Side-chain swaps in a nanobody against a DUF2087 protein

The target was a DUF2087 domain-containing protein from the Terrabacteria group. Its site combined a hydrophobic N-terminal loop, helical surfaces rich in acidic and aromatic residues, and neighbouring loops with exposed hydrogen-bonding groups.

Target sequence: MFDITQEEINAIVETIVISKDPLVFSMIPAREKKKYIILCMIIHYFEKDKKYSEKEVNEILKPMFEDFVMMRRYLVDYNFLDRTTDGKAYWLVANLEEYKQFDIRNL

Starting nanobody (VHH) sequence: QLQLVESGGGLVQAGGSMRLSCAASGSLRRRMMGWHRQAPGKQRELVAAILSMGDIYDDSVKGRFTISRDNTKNTVYLQMNSLKVEDTAVYYCARLIGIYGDADYWGQGTQVTVSS

The two are predicted to dock like this:
């Protein structure tokens, strides 16, 4: 549907992903398409129908990249996660079934 | 809670044009937004979607419809040109949570009727 090819996903894996397990990135790209691909990989580390504290979200993201706060903000801004106004709870809203091609554990 | 309100629908003759608007109660920045439509007796289908990296269209409307957004007004638009009777449907604005069109917030819809 969106114009994201398997070749583009593979290029991100080859150039930016340092490790697949644990997932670690060398950088977070500034270009919107590349950033979006990275975020689509990250969402597979969250469980459907689970509430997370901010600390729990940070612990998931912290191994992936040094600026995990920026990463957390992007996940909310792009509507992959939602949260309460006071930031006490976060949850996955993205439909993971539609993002299966980005699950790096299968690449 | 996000609220989405569509406007701009109505009756138009085949070959005509119409612009739909979707006003949001909050920021749409970096959100994936879409327009769906539901014709009588048919399932709701994704017509167009937009996010910061680009836009996409169903093949039946490609070249005739254009999705756009104005983040300063928290508004998404659907410009519909060269309208056909087959475009008659209720059109819904949605905030998408899936790359194939799943959504978590929907507008109430606006009727578009294309007469021959």
């Amino acid at each position: 549907m969106f114009d994201i090819t398997q070749e583009e996903i593979n290029a991100i894996v080859e150039t930016i992903v340092i490790s697949k397990d644990p997932l670690v990135f060398s950088m977070i790209p500034a270009r919107e398409k590349k950033k979006y691909i990275i975020l689509c990989m990250i969402i597979h580390y969250f469980e459907k129908d689970k509430k997370y504290s901010e600390k729990e979200v940070n612990e998931i993201l912290k191994p992936m990249f040094e600026d995990f706060v920026m990463m957390r903000r992007y996940l909310v801004d792009y509507n992959f996660l939602d949260r309460t106004t006071d930031g006490k709870a976060y949850w996955l809203v993205a439909n993971l079934e539609e993002y299966k091609q980005f699950d790096i554990r299968n690449l | 809670q996000l609220q989405l309100v569509e406007s701009g629908g109505g009756l138009v003759q085949a070959g005509g044009s119409m612009r739909l608007s979707c006003a949001a109660s909050g920021s749409l920045r970096r959100r994936m937004m879409g327009w769906h439509r539901q014709a009588p007796g048919k399932q709701r289908e994704l017509v167009a979607a937009i996010l910061s990296m680009g836009d996409i269209y169903d093949d039946s409307v490609k070249g005739r419809f254009t999705i756009s957004r104005d983040n300063t007004k928290n508004t998404v638009y659907l410009q519909m040109n060269s309208l056909k009777v087959e475009d008659t449907a209720v059109y819904y604005c949605a905030r998408l949570i899936g790359i194939y069109g799943d959504a978590d917030y929907w507008g109430q819809g606006t009727q578009v009727t294309v007469s021959s």

All structures and outcomes here were computed, and none was tested in the laboratory. Residues are numbered sequentially along each chain, without an antibody numbering scheme.

At the start, the binder's CDR1 loop lay against target Asp77, Tyr78 and Asn79. CDR2 reached from target Phe2 to Glu32 and Tyr36, while CDR3 ran past target Val93, Asn95 and Glu98.

The first trial made two CDR3 swaps, I97N and G98P, and ranked far worse than the start. Binder Ile97 had rested on target Val93 and shared a backbone hydrogen bond with target Asn95. The variant could not be placed reliably. Asparagine offers less hydrophobic surface and proline restricts the backbone, so either might have unsettled the loop.

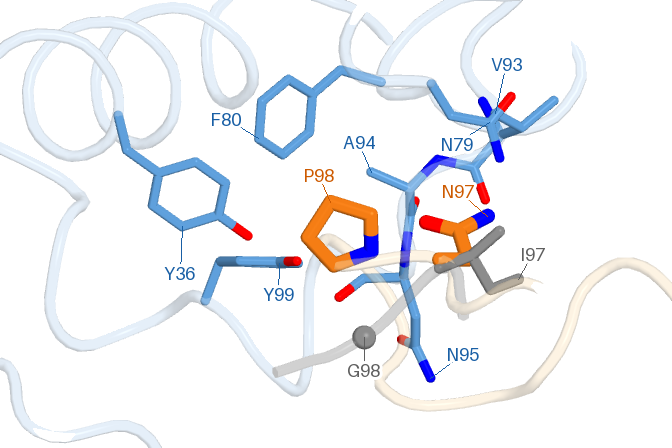
I97N and G98P are overlaid on the earlier pose near target Val93 and Asn95, with old side chains gray, new ones orange and target residues blue. Throughout, dashed lines are the polar contacts of just the one model drawn; only those that persist from model to model count as bonds in the text.

With S52R in CDR2 and I99V in CDR3, the modelled interaction got much weaker. Binder Ser52 had hydrogen-bonded to target Glu32, and binder Ile99 had nestled against target Phe2, Tyr99 and Phe102. No dependable complex emerged. Arginine may have been too bulky despite its complementary charge, or valine too short for the aromatic patch.

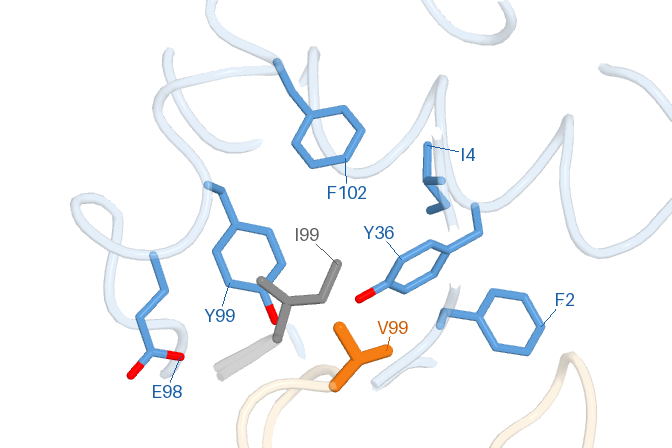
I99V is shown among target Phe2, Glu98, Tyr99 and Phe102.

The third trial combined R29L and R30S in CDR1 with D104P in CDR3 and was predicted to be very damaging. Of the original residues, only Arg30 had made substantial contact, lying against target Asp77 and Tyr78. Serine would lack that reach and proline could distort CDR3, but the variant's position was too uncertain to tell.

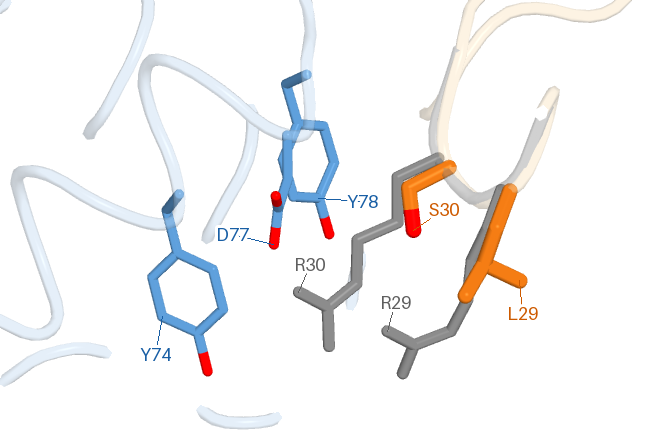
R30S and R29L are overlaid on the earlier pose near target Asp77 and Tyr78.

The fourth trial made one swap in each CDR, R31T, L51Q and I97R, and ranked better. Binder Arg31 had hydrogen-bonded to the backbone of target Val76 and Asp77, whereas threonine only grazed the area. Binder Gln51 kept leucine's contact with target Phe2 and also reached Tyr36, a partly polar neighbour that may suit an amide. Binder Arg97 preserved the contacts with target Val93 and Asn95. No swap could be credited alone, and all three were carried into the best design so far.

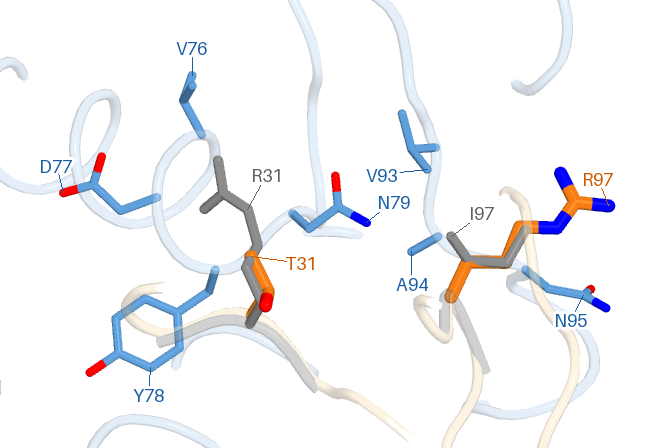
I97R and R31T are shown with target Asp77, Asn79, Val93 and Asn95.

Adding S52Y and D104Q gave a variant predicted to bind far more weakly. Binder Tyr52 still hydrogen-bonded to target Glu32 and now touched Tyr78, and binder Gln104 gained a hydrogen bond to target Asn79. However, binder Ala49 and Met53 came away from target Phe2, and binder Arg95 lost its packing against target Asn79. The larger ring may have displaced CDR2, a reminder that local gains can cost contacts elsewhere.

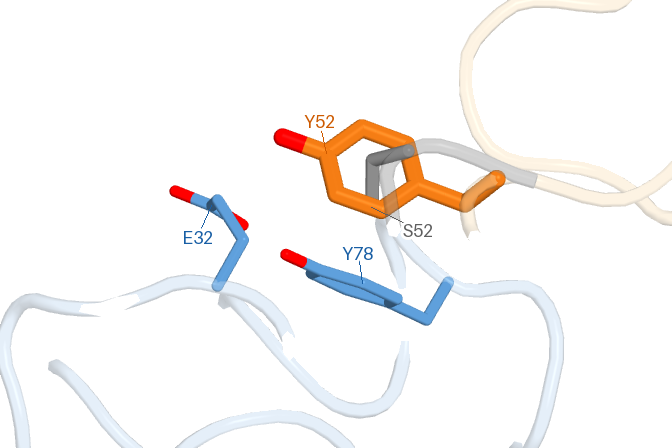
S52Y is shown beside target Glu32 and Tyr78.

The sixth trial, Y100R alone in CDR3, ranked far worse. Binder Tyr100 had lain against target Met1 and Glu98, with its backbone hydrogen-bonded to the latter. Although arginine might seem a natural partner for glutamate, the variant found no convincing placement. The tyrosine's fit probably mattered more than an opposite charge.

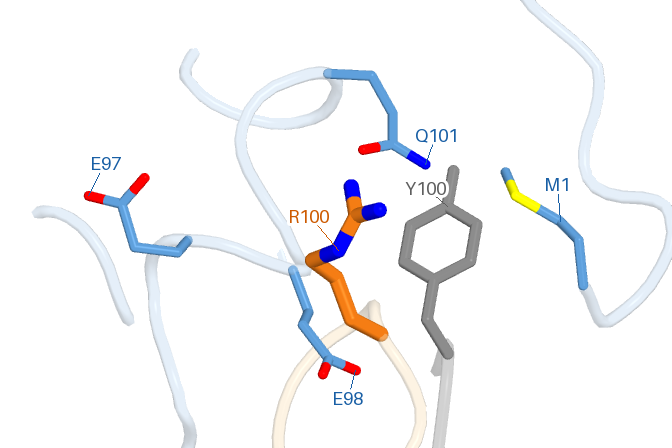
Y100R is overlaid on the earlier pose near target Met1, Glu98 and Gln101.

Together, I99E and Y100L were predicted to be severely damaging. Binder Ile99 had been in contact with target Phe2 and Tyr99, and the new binding geometry was unresolved. Glutamate would put a charge among those rings and near target Glu98, while leucine would remove the ring that met target Met1.

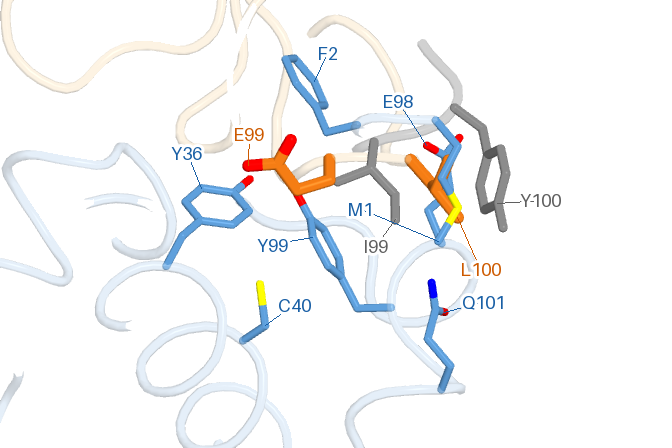
I99E and Y100L are overlaid on the earlier pose near target Met1, Phe2, Glu98 and Tyr99.

The eighth trial, R97I, restored the original residue and was predicted to bind more tightly. Its contacts with target Val93 and Asn95 were unchanged, though isoleucine plausibly suits a valine neighbour better. Elsewhere, binder Arg30 gained a salt bridge to target Glu32 and a hydrogen bond to target Tyr78, while binder Arg95 lost its hydrogen bond to target Asn79. This became the best design so far, suggesting that the earlier gain came from R31T, L51Q or both.

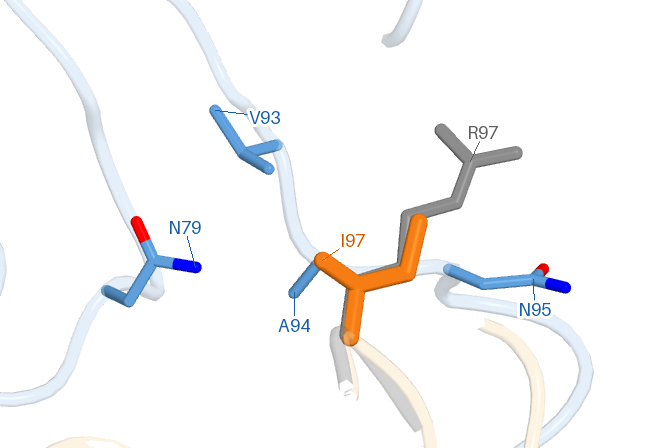
R97I is shown beside target Val93, Ala94 and Asn95.

Three CDR3 swaps, I97L, G98Y and Y100F, made the modelled interaction much weaker. Leucine would reshape the contact with target Val93, and phenylalanine could not keep the side-chain hydrogen bond that binder Tyr100 then made to target Gln101. Replacing glycine with tyrosine was the most drastic change, but without a trustworthy structure the cause stayed open.

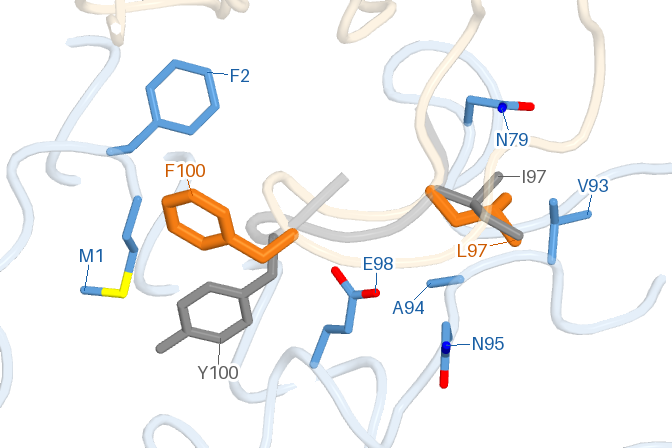
Y100F and I97L are overlaid on the earlier pose near target Met1, Val93 and Glu98.

In the tenth trial, G98K by itself ranked far worse. Binder Gly98 had only brushed target Glu98 and Tyr99, so its contacts did not explain why the variant lacked a settled position. Glycine may have allowed a backbone shape or close approach that larger residues could not, which would also fit the earlier proline and tyrosine variants.

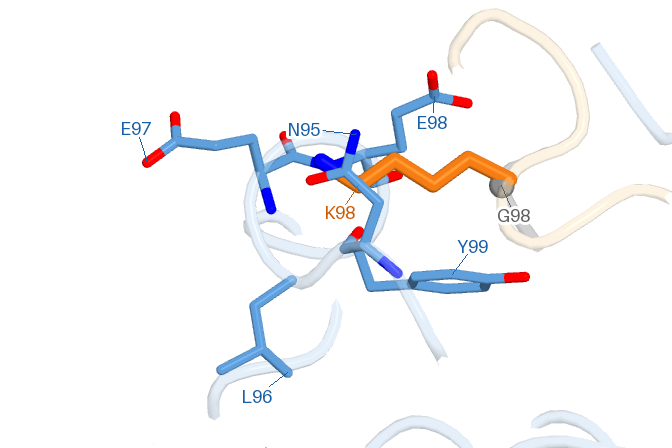
G98K is overlaid on the earlier pose near target Asn95, Glu98 and Tyr99.

A variant with G54A in CDR2 and Y100S was predicted to bind much more weakly. Binder Gly54 had scarcely met target Phe2, whereas binder Tyr100 had engaged target Met1, Glu98 and Gln101. The complex was poorly defined. Serine was probably too small to stand in for the ring, though losing the glycine could also have contributed.

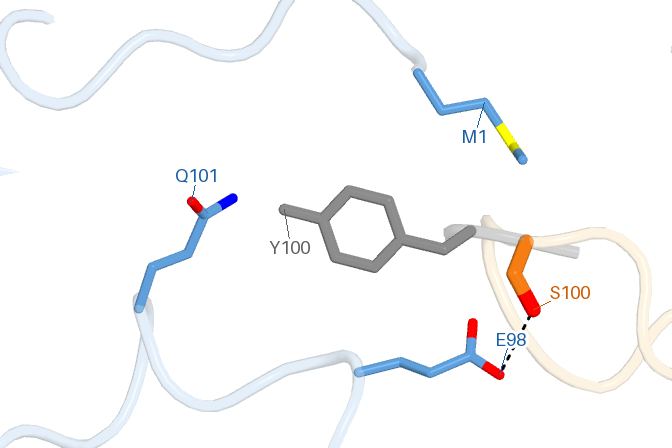
Y100S is shown with target Met1, Glu98 and Gln101.

The twelfth trial brought together R30I, G54W and G98N and was predicted to be highly damaging. Isoleucine could supply neither binder Arg30's salt bridge to target Glu32 nor its hydrogen bond to target Tyr78. Two loop glycines were also replaced, and no reliable arrangement remained to help separate these effects.

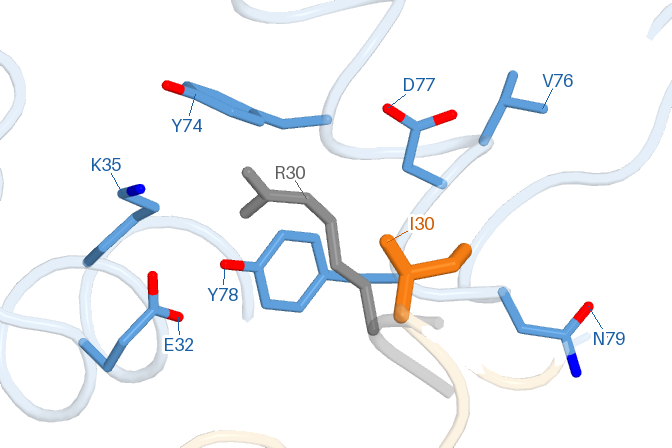
R30I is overlaid on the earlier pose near target Glu32, Lys35, Asp77 and Tyr78.

Pairing M32S in CDR1 with I99F ranked far worse. Binder Met32 and Ile99 had both pressed against target Phe2, and the variant had no clear docking position. Serine may have left a gap there, while a rigid phenylalanine may have crowded the aromatic patch despite being hydrophobic.

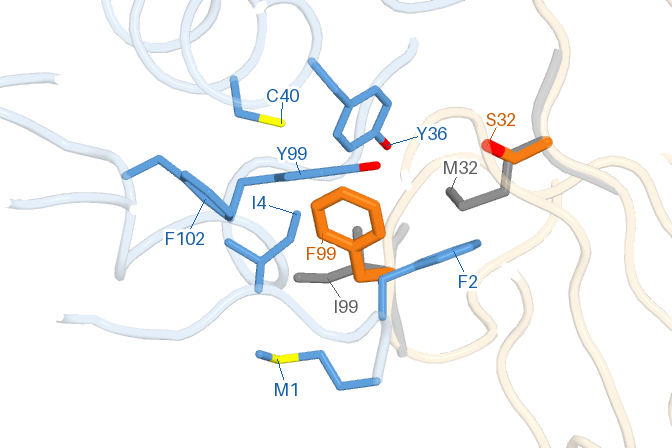
I99F and M32S are overlaid on the earlier pose near target Phe2, Tyr99 and Phe102.

The fourteenth trial made two CDR2 swaps, I56F and Y57S, and the modelled interaction got stronger. Binder Phe56 met target Met1 and Phe2 as isoleucine had, perhaps covering them better with its broad ring. Binder position 57 had no lasting target contact before or after. Binder Ile99 gained a backbone hydrogen bond to target Tyr99, while binder Arg95 lost its packing against target Asn79. Their separate effects were unknown, and both swaps entered the best design so far.

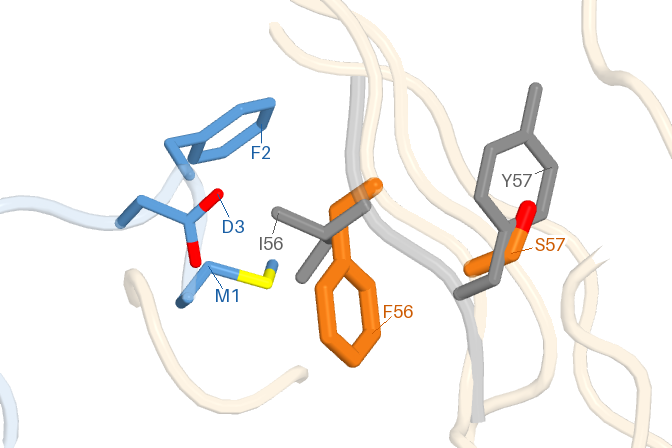
I56F and Y57S are shown with target Met1, Phe2 and Asp3.

Next, M53T with Y100R was predicted to be very damaging. Binder Met53 in CDR2 had stretched across target Phe2, Glu32, Lys33 and Tyr36, a span threonine would be unlikely to cover. The variant could not be positioned with confidence, but Y100R had already had that effect alone, so the cost of M53T was unclear.

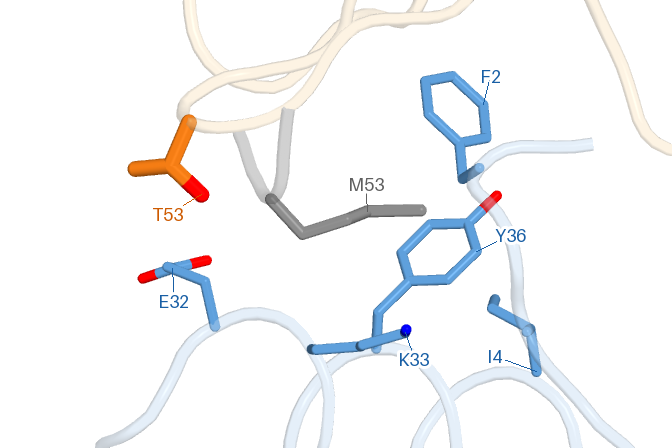
M53T is overlaid on the earlier pose near target Phe2, Glu32, Lys33 and Tyr36.

The sixteenth trial placed I50L, M53L and D55Y in CDR2 and ranked far worse. Binder Leu53 still met target Glu32, Lys33 and Tyr36 but missed Phe2, and binder positions 50 and 55 lost their faint contact with that ring. Binder Arg30 traded its bonds to target Glu32 and Tyr78 for a salt bridge to target Asp77. New hydrogen bonds from binder Arg95 and Asp104 to target Asn79 did not compensate, perhaps because enclosing Phe2 mattered more.

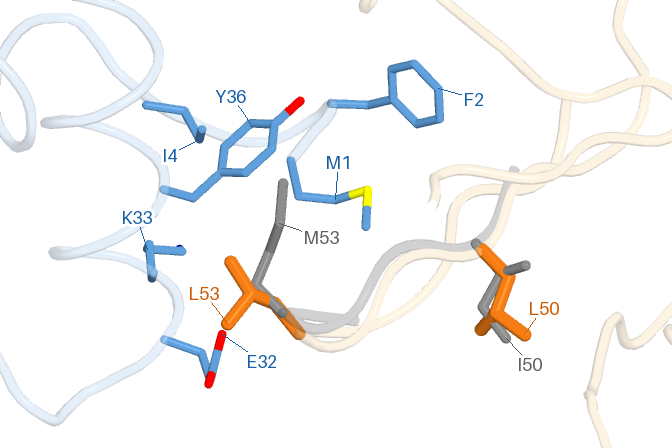
M53L and I50L are shown with target Phe2, Glu32, Lys33 and Tyr36.

With M32L and M53N, the nanobody was predicted to bind far more weakly. Both binder methionines had touched target Phe2, and no credible complex was obtained without them. Branched leucine and short, polar asparagine may have fitted around the ring less well than those long, flexible chains.

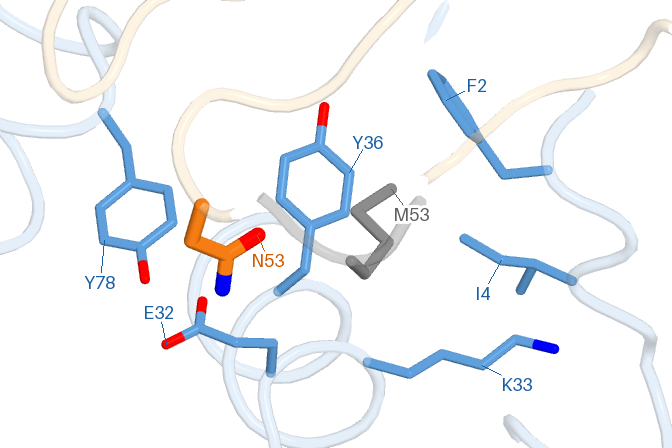
M53N is overlaid on the earlier pose near target Phe2, Glu32, Lys33 and Tyr36.

The best design overall came from the fourteenth trial. It carried R31T, L51Q, I56F and Y57S, ranked far better than the start and had a confidently predicted interface.

Final sequence: QLQLVESGGGLVQAGGSMRLSCAASGSLRRTMMGWHRQAPGKQRELVAAIQSMGDFSDDSVKGRFTISRDNTKNTVYLQMNSLKVEDTAVYYCARLIGIYGDADYWGQGTQVTVSS

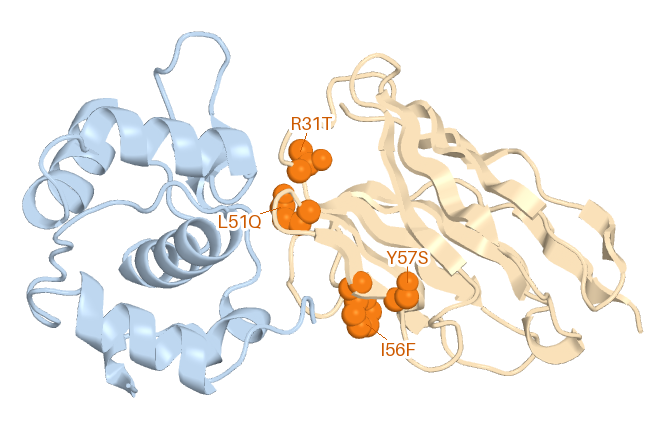
The whole final complex is shown with the target pale blue, the binder pale orange and the side chains that differ from the start as orange spheres.

The predictions favoured a binder that surrounded target Phe2, here with Met32, Ala49, Gln51, Met53, Phe56 and Ile99. That meant mostly hydrophobic side chains: long and flexible at binder position 53, aromatic at 56 and branched at 99, although these preferences rested on combined swaps. On the polar side, they favoured binder Arg30 reaching target Glu32 and Tyr78, with a small hydrogen-bonding residue, binder Ser52, beside the same glutamate.

In CDR3, single swaps supported isoleucine over arginine at 97, glycine over lysine at 98 and tyrosine over arginine at 100. The loop's backbone hydrogen-bonded to target Asn95, Glu98 and Tyr99, with binder Gly101 and Asp102 helping to hold Glu98, so its shape probably mattered as well. The predictions argued against adding positive charge to this stretch merely because the target was acidic nearby. More tentatively, they argued against bulk at binder position 52 and against giving up contact with target Phe2 for extra hydrogen bonds to target Asn79.